Designing an antibody Fv against a DUF2922 domain-containing protein

A phenylalanine flanked by isoleucine and glutamate marks a loop in the target, a DUF2922 domain-containing protein from Planococcaceae. The site spans this loop, nearby strands and a helix. Nothing here has been tested at the bench: structures and outcomes alike are computed.

Target: MAKTLELIFETAAGKDVTLSVEEPREDISPQELNAGMQTIITQNIFEVEGSAFAKAKAARLVERNVTDYPL

Starting Fv: VH: EVQLVQSGAEVKKPGESLKISCKGSGYSSSSYLIGWVRQMPGKGLEWMGIILLEENGKRYSPSFQGQVTISADKSISTAYLQWSSLKASDTAMYYCARLVILLDFGLAFAYWGQGTLVTVSS VL: QSVLTQPPSVSGAPGQRVTISCTGSSSNIGAGFPVHWYQQLPGTAPKLLIYGNNKRASGVPDRFSGSKSGTSASLAITGLQSEDEADYYCQSSDVSLKAPVFGGGTKLTVL

Predicted complex (target, then binder):
């Protein structure tokens, strides 16, 4: 099962933007998450609608499970 | 598997326009990060800019701001690089790459297209 | 001038160990940003080799290794083979330029 770590940022203009971390560690701590997200903000490489990332808003580990029912 | 397929080589004259493409095989992801990298003949790698395909968010290297346009069509997972008026100094290999955020929260050029050779000569 | 400084060339004989340095500054490697390495074989696109300072990309032999210390990073290749002859680039991020930054590249010659 693939797991995706979603990092949710808020731009200076208030828009939410989600970046995905591929192959995330399952044991990553909230402190590591916050530090990593602040590093991304500090790099300041990303810009959406003219605004840079300004805040680390949320992070979530997402797992998609699929069960097929033959018809 | 991730694949990036770029449009074919181009031979152009100064002053002509050009738009080259980079089509990705999509994974189930909320966002695609595509970067463009120039390599002039016999030279190193130069970052030109990036685009978030889903949000159409883009950022240019200062050296390329106003020199090129980066765009995308997210419905076909394709990024574009275009010039309104080519110069002989634009002769180079142009790569697209998918940038990924890895476990260390680094930004890496993890998957590369095959390159598009652009030759501009009079 | 590239932001990250690499030697223009290095060489070694088959079976030897070589290292390629990548020197940055307090605004990039010294700011704690990770270092990645790319291999570009002649006539081909670059390929991710080492990421996150010291992790090997899929399919990369364990004779390739990376390290980072202070404002510098290093790529080491042990058991050198003729197929290792390529250009090698380091890459990090820079807080002042607000950009990914590459080293100037190092040509590895296998004697």
């Amino acid at each position: 099962m693939a797991k995706t770590l979603e990092l949710i940022f808020e731009t200076a203009a208030g828009k939410d933007v989600t970046l995905s971390v591929e192959e995330p560690r399952e044991d990553i701590s909230p402190q590591e998450l916050n530090a990593g997200m602040q590093t991304i903000i500090t790099q300041n490489i990303f810009e959406v609608e003219g605004s840079a990332f300004a805040k680390a808003k949320a992070a979530r580990l997402v797992e998609r499970n699929v069960t097929d029912y033959p018809l | 598997e991730v694949q990036l397929v770029q449009s074919g080589a181009e031979v152009k004259k100064p002053g002509e326009s050009l738009k080259i493409s980079c089509k990705g095989s999509g994974y189930s992801s909320s966002s695609y990060l595509i970067g463009w990298v120039r390599q002039m003949p016999g030279k190193g790698l130069e970052w030109m800019g990036i685009i978030l395909l889903e949000e159409n968010g883009k950022r240019y290297s200062p050296s390329f701001q106003g020199q090129v346009t980066i765009s995308a069509d997210k419905s076909i997972s394709t990024a574009y690089l275009q010039w309104s008026s080519l110069k002989a100094s634009d002769t180079a290999m142009y790569y697209c790459a998918r940038l990924v955020i890895l476990l260390d929260f680094g930004l890496a050029f993890a998957y590369w297209g095959q390159g598009t050779l652009v030759t501009v000569s009079s | 001038q590239s932001v990250l400084t690499q030697p223009p060339s290095v060489s070694g004989a088959p079976g030897q160990r070589v290292t390629i340095s990548c020197t940055g500054s307090s605004s990039n490697i010294g700011a704690g940003f990770p270092v990645h390495w790319y291999q570009q074989l002649p006539g081909t696109a670059p390929k991710l080799l080492i990421y996150g300072n010291n992790k090997r990309a899929s399919g990369v032999p364990d004779r390739f290794s990376g390290s980072k210390s202070g404002t510098s990073a290093s790529l080491a290749i042990t058991g050198l083979q003729s197929e290792d002859e390529a250009d090698y680039y380091c890459q990090s991020s820079d807080v002042s330029l607000k950009a990914p930054v590459f080293g100037g590249g190092t040509k590895l010659t296998v004697l």

Binder residues are labelled HC (heavy chain) or LC (light chain), and unlabelled residues belong to the target. Numbering is sequential along each chain.

The first mutant is HC Ser31Leu + HC Glu55Ile + LC Phe33Asn. The serine grazes Thr18, the glutamate rests on Val17 and Val48, and the phenylalanine lies against Thr39 and Gln43. The predicted effect is negative, so the starting design remains the current lead. HC Leu31 finds no steady partner, HC Ile55 keeps only Val48, and LC Asn33 just brushes Gln43. Thinner packing is the likely cause, though no single mutation can be blamed.

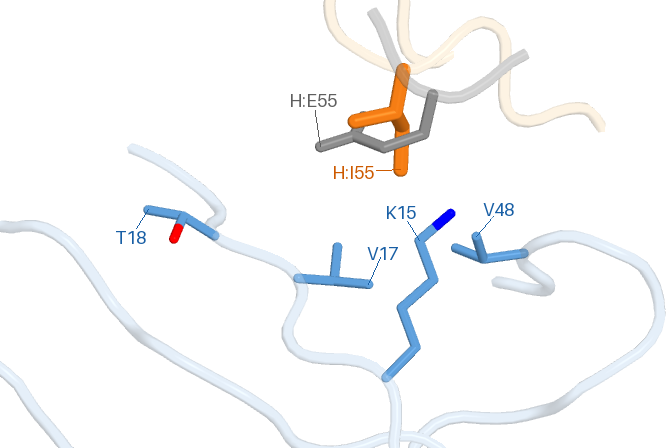
HC Glu55Ile near Val17 and Val48, with the old side chain gray, the new one orange and target residues blue. Throughout, dashed lines are the polar contacts of just the one model drawn; only those that persist from model to model count as bonds in the text.

HC Gly57Leu + HC Lys58Gln + HC Phe105Lys replaces a glycine skimming Glu47 and Val48, a lysine whose backbone pairs with that of Glu47, and a CDR-H3 ring set among Leu5, Leu7, Val21, Ile28, Leu33 and Gly36. The mutant is inferior by the score. Its placement is too uncertain to read contacts from, but a charge in that hydrophobic pocket is plausibly costly.

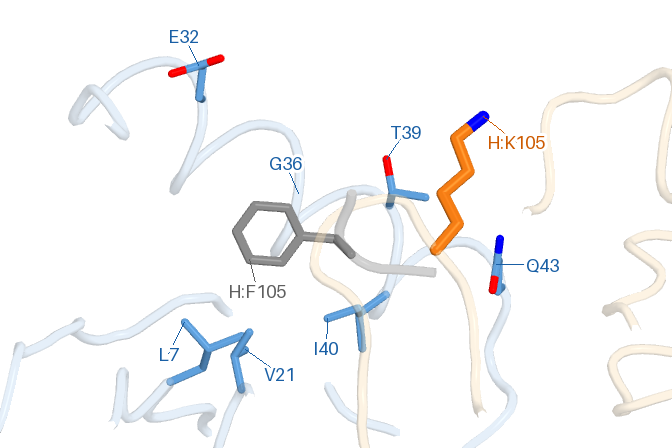
HC Phe105Lys with Leu7, Val21 and Gly36.

HC Glu55Tyr changes only the CDR-H2 glutamate on Val17 and Val48. This is computed to be favorable and becomes the current lead. Tyrosine keeps both valines and hydrogen-bonds to the Thr18 backbone, while HC Ile101 gains Ile40. A ring with a polar tip probably suits valines lying beside an accessible strand backbone.

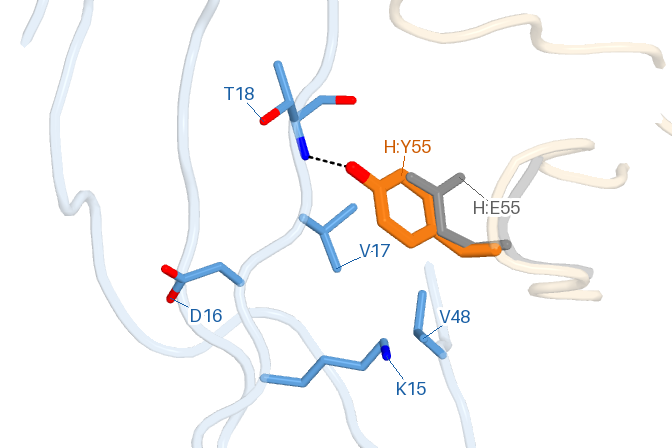
HC Glu55Tyr with Val17, Thr18 and Val48.

HC Gly106Ser alters a CDR-H3 glycine in glancing contact with Gln43. The predicted effect is neutral, and the mutation is set aside. Serine finds no lasting partner on the target.

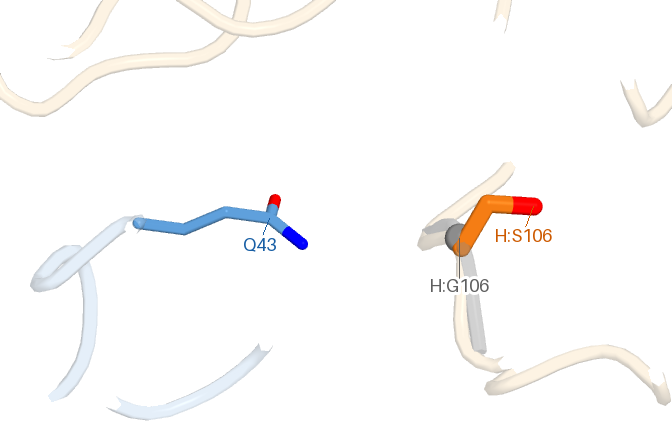
HC Gly106Ser beside Gln43.

LC Val95Ile enlarges a CDR-L3 residue that just reaches Thr42. The mutant is level with the current lead and is not kept. Isoleucine settles against Thr42 and LC Tyr51 hydrogen-bonds to Glu23, apparently to little benefit.

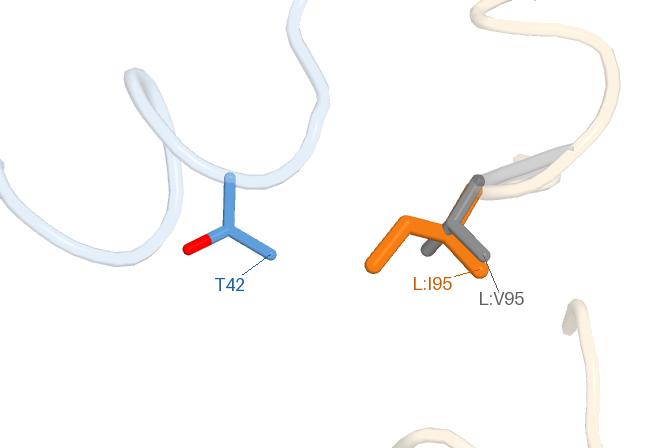
LC Val95Ile beside Thr42.

HC Gly106Leu returns to the glycine near Gln43. The predicted effect is positive, making this the current lead. Leucine has no steady target contact, yet HC Leu33 gains Leu19, and HC Arg59 hydrogen-bonds to Asn44 and the Phe46 backbone. Some packing on Ile45 and Gln43 is lost. The benefit may be indirect, through the shape of CDR-H3.

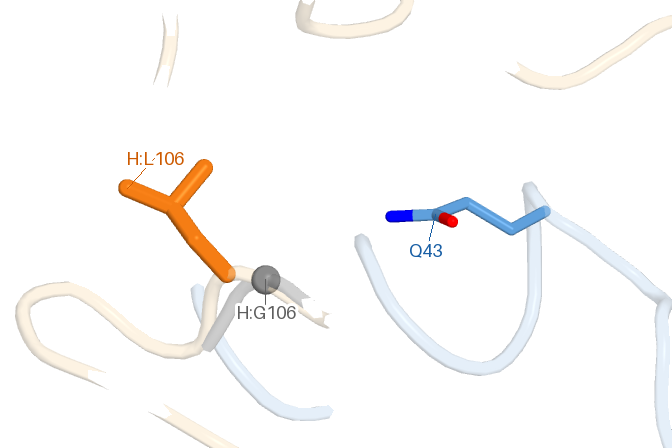
HC Gly106Leu beside Gln43.

HC Leu102Ala trims a CDR-H3 residue with no consistent target contact. It is computed to be unfavorable and is dropped. Alanine grazes Val21, but HC Leu33, HC Leu99 and HC Leu107 lose Leu19, Phe46 and Ile40 respectively, suggesting that the leucine braces its neighbors.

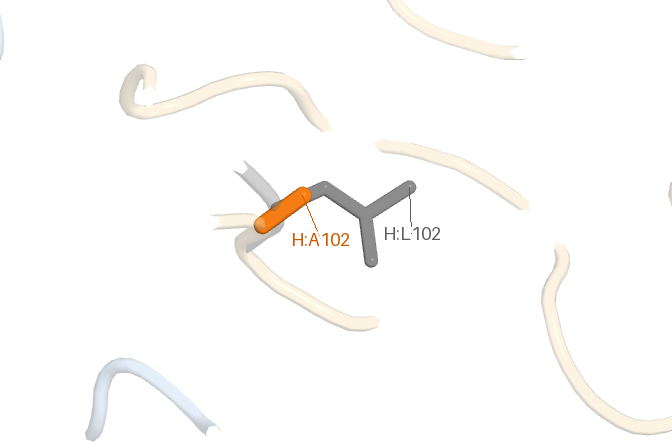
HC Leu102Ala, with no target residue close enough to draw.

HC Arg59Phe replaces a CDR-H2 arginine that hydrogen-bonds to Asn44 and the backbones of Asn44 and Phe46, lies against Ile45, and forms a salt bridge with Glu47. The mutant is far inferior by the score, so arginine stays. Phenylalanine retains only Ile45. Its inability to make those polar bonds probably outweighs the packing gained elsewhere.

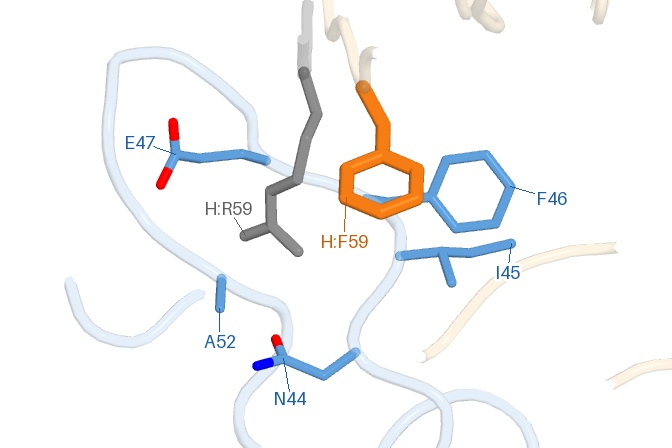
HC Arg59Phe with Asn44, Ile45, Phe46 and Glu47.

HC Tyr55Arg + LC Pro34Tyr + LC Pro100Tyr changes the tyrosine at Val17, Thr18 and Val48, a proline brushing Gln43, and a proline on Ile45. The predicted effect is strongly negative, and the current lead stands. HC Arg55 keeps the valines and trades Thr18 for the Asp16 backbone and a salt bridge with Glu49. LC Tyr34 has no steady partner, and LC Tyr100 holds Ile45. HC Arg59 loses bonds to Asn44 and Phe46, which may matter, but the mutations cannot be separated.

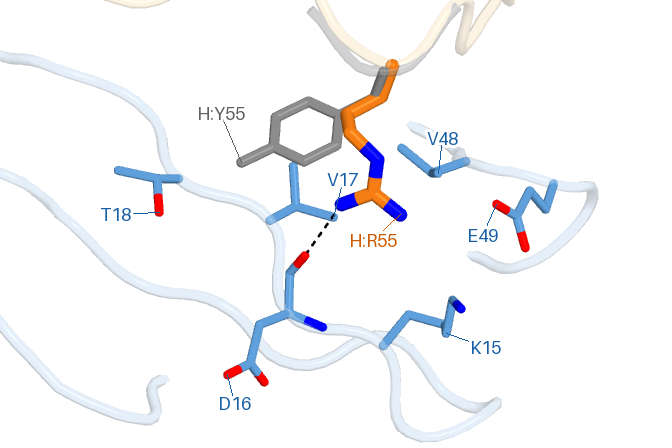
HC Tyr55Arg with Asp16, Val17, Val48 and Glu49.

HC Ile101Leu + HC Leu107Ser + LC Phe33Tyr alters an isoleucine on Leu19, Val21 and Ile40, a leucine on Ile40 and Phe46, and a phenylalanine on Thr42 and Gln43. The combination is computed to be highly unfavorable and is discarded. HC Leu101 lies along Leu19 to Val21 and pairs backbones with Glu22, HC Ser107 merely skims Ile45, and LC Tyr33 keeps only Gln43. Lost hydrophobic cover over Ile40 and Phe46 is a likely contributor.

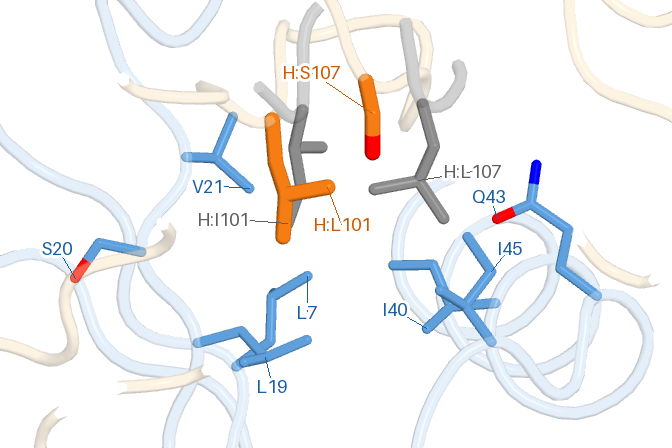
HC Ile101Leu + HC Leu107Ser with Leu19, Val21, Ile40 and Ile45.

HC Leu103Pro changes a CDR-H3 residue resting on Arg25. The score is essentially unchanged, as is the current lead. Proline lightly touches Glu22 and Glu23, and LC Ser93 regains packing on Gln43. The leucine side chain seems dispensable.

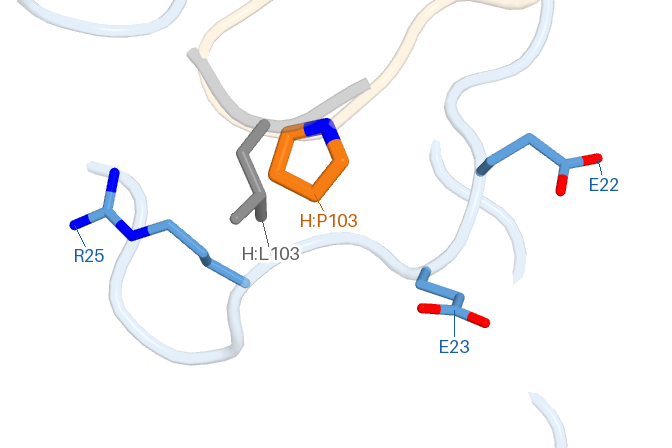
HC Leu103Pro with Glu22, Glu23 and Arg25.

HC Leu107Trp enlarges the leucine on Ile40 and Phe46. This mutant is far inferior by the score and is rejected. Tryptophan adds Leu19 and Ile45, but HC Leu33 loses Leu19 and HC Arg59 loses its bonds to Asn44. The bulk probably displaces neighboring contacts.

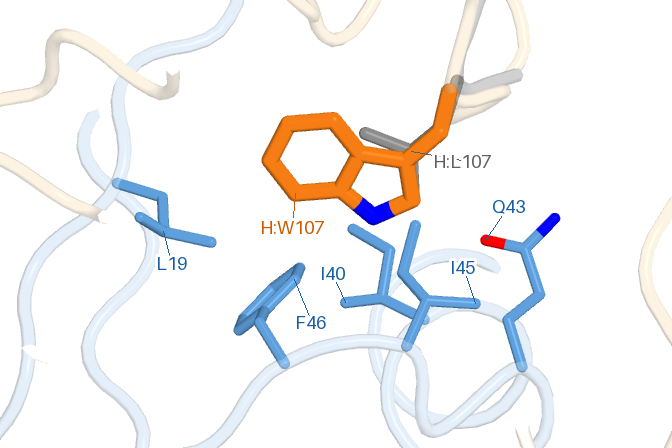
HC Leu107Trp with Leu19, Ile40, Ile45 and Phe46.

HC Leu99Ile swaps a CDR-H3 leucine on Phe46 for its isomer. The predicted effect is strongly negative, and leucine is retained. Isoleucine makes no steady target contact, and HC Arg59 loses bonds to Asn44 and Phe46. Branching nearer the backbone may spoil the fit.

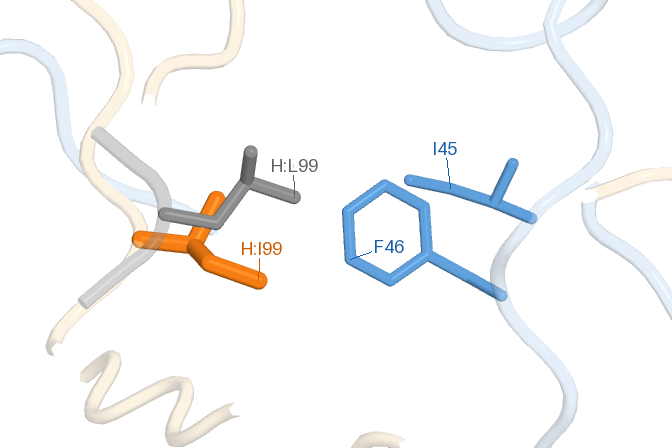
HC Leu99Ile with Ile45 and Phe46.

HC Leu103Pro + HC Phe105Leu + LC Pro100Tyr changes the leucine on Arg25, the ring in the hydrophobic pocket, and the CDR-L3 proline on Ile45. The mutant is superior by the score and becomes the current lead. HC Pro103 and LC Tyr100 keep those partners, while HC Leu105 meets Leu7, Ile28, Leu33 and Gly36 but not Leu5 or Val21. Elsewhere HC Tyr55 gains Lys15 and HC Leu33 loses Leu19. These contacts do not clearly explain the gain, which belongs to the set.

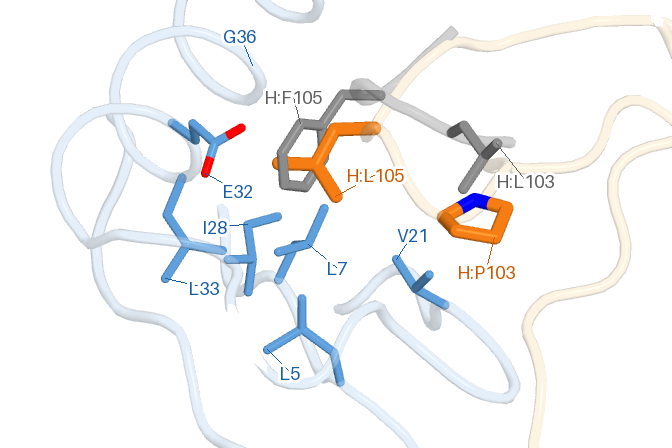
HC Phe105Leu + HC Leu103Pro with Leu7, Ile28, Leu33 and Gly36.

HC Leu33Ile + LC Val95Asn + LC Lys98Arg alters a leucine on Phe46, a valine grazing Thr42, and a lysine against Asn44. It is computed to be neutral and is not adopted. HC Ile33 keeps Phe46, LC Asn95 brushes Thr42 and Gln43, and LC Arg98 bonds to Asn44 and Glu47. Meanwhile HC Arg59 loses its bonds to Asn44 and HC Lys58 its pairing with Glu47, so gains and losses may cancel.

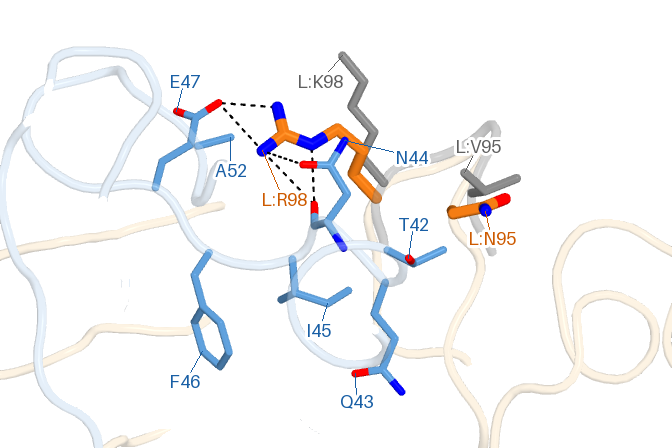
LC Lys98Arg + LC Val95Asn with Thr42, Gln43, Asn44 and Glu47.

HC Leu33Ile alone changes the CDR-H1 contact with Phe46. It roughly ties with the current lead, which stays. Isoleucine holds Phe46 and HC Ile50 gains Ile45 and Phe46, so either isomer appears to serve here.

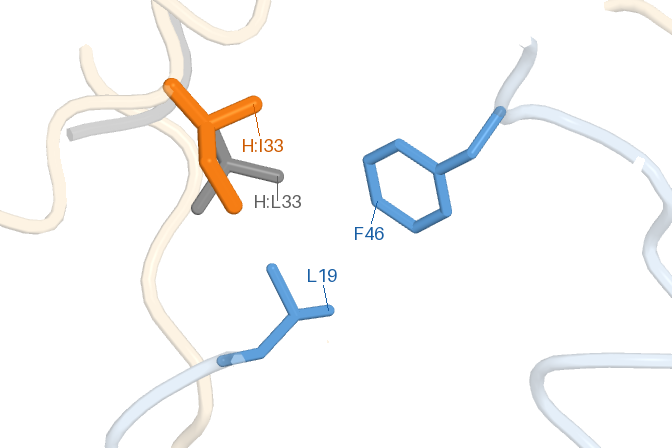
HC Leu33Ile with Leu19 and Phe46.

HC Ser30Lys lengthens a CDR-H1 residue skimming Ser20 and Glu22. The predicted effect is negligible, and serine remains. Lysine finds no steady partner, as might be expected at the rim of the site.

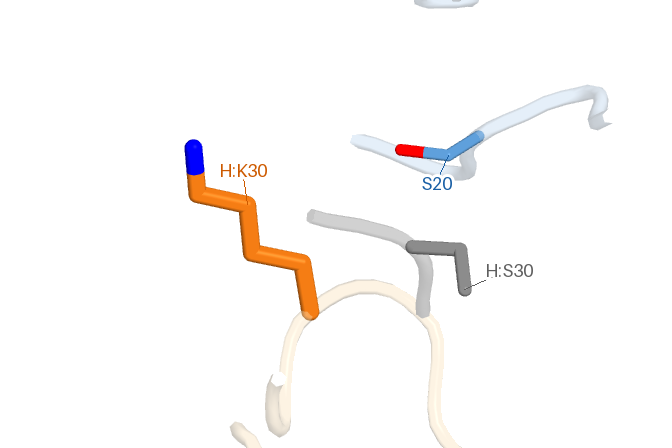
HC Ser30Lys near Ser20, with the old binder laid onto the new pose.

The best design overall carries HC Glu55Tyr + HC Leu103Pro + HC Phe105Leu + HC Gly106Leu + LC Pro100Tyr. It is far superior to the start by the score, and its interface is predicted with confidence.

Final Fv: VH: EVQLVQSGAEVKKPGESLKISCKGSGYSSSSYLIGWVRQMPGKGLEWMGIILLEYNGKRYSPSFQGQVTISADKSISTAYLQWSSLKASDTAMYYCARLVILPDLLLAFAYWGQGTLVTVSS VL: QSVLTQPPSVSGAPGQRVTISCTGSSSNIGAGFPVHWYQQLPGTAPKLLIYGNNKRASGVPDRFSGSKSGTSASLAITGLQSEDEADYYCQSSDVSLKAYVFGGGTKLTVL

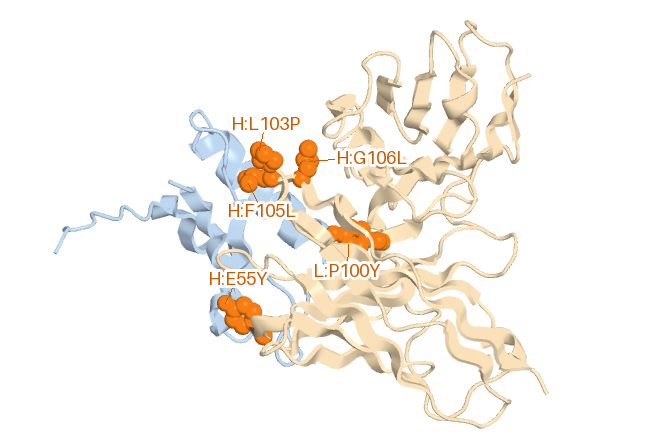
The final complex, with the target pale blue, the binder pale orange and side chains that differ from the start as orange spheres.

The predictions favor a binder that grips the Phe46 loop with both hydrophobic and polar groups: leucines at HC 99 and HC 107 against the ring, leucine or isoleucine at HC 33, and arginine at HC 59 for Asn44, Glu47 and the loop backbone. They also favor tyrosine at HC 55 across Val17, Thr18 and Val48, and a hydrophobic residue at HC 105 in the pocket by Leu7 and Leu33, with HC Ile101 covering Leu19 and Val21. Leucines at HC 102 and HC 106 are preferred despite lacking steady target contact, while HC 30, HC 103 and LC 95 appear tolerant.

The predictions argue against phenylalanine at HC 59, isoleucine at HC 99, alanine at HC 102 and tryptophan at HC 107. Lysine at HC 105 and serine at HC 107 are also suspect, though seen only in combinations. New contacts that come at the expense of the hydrogen bonds of HC Arg59 bring no predicted gain.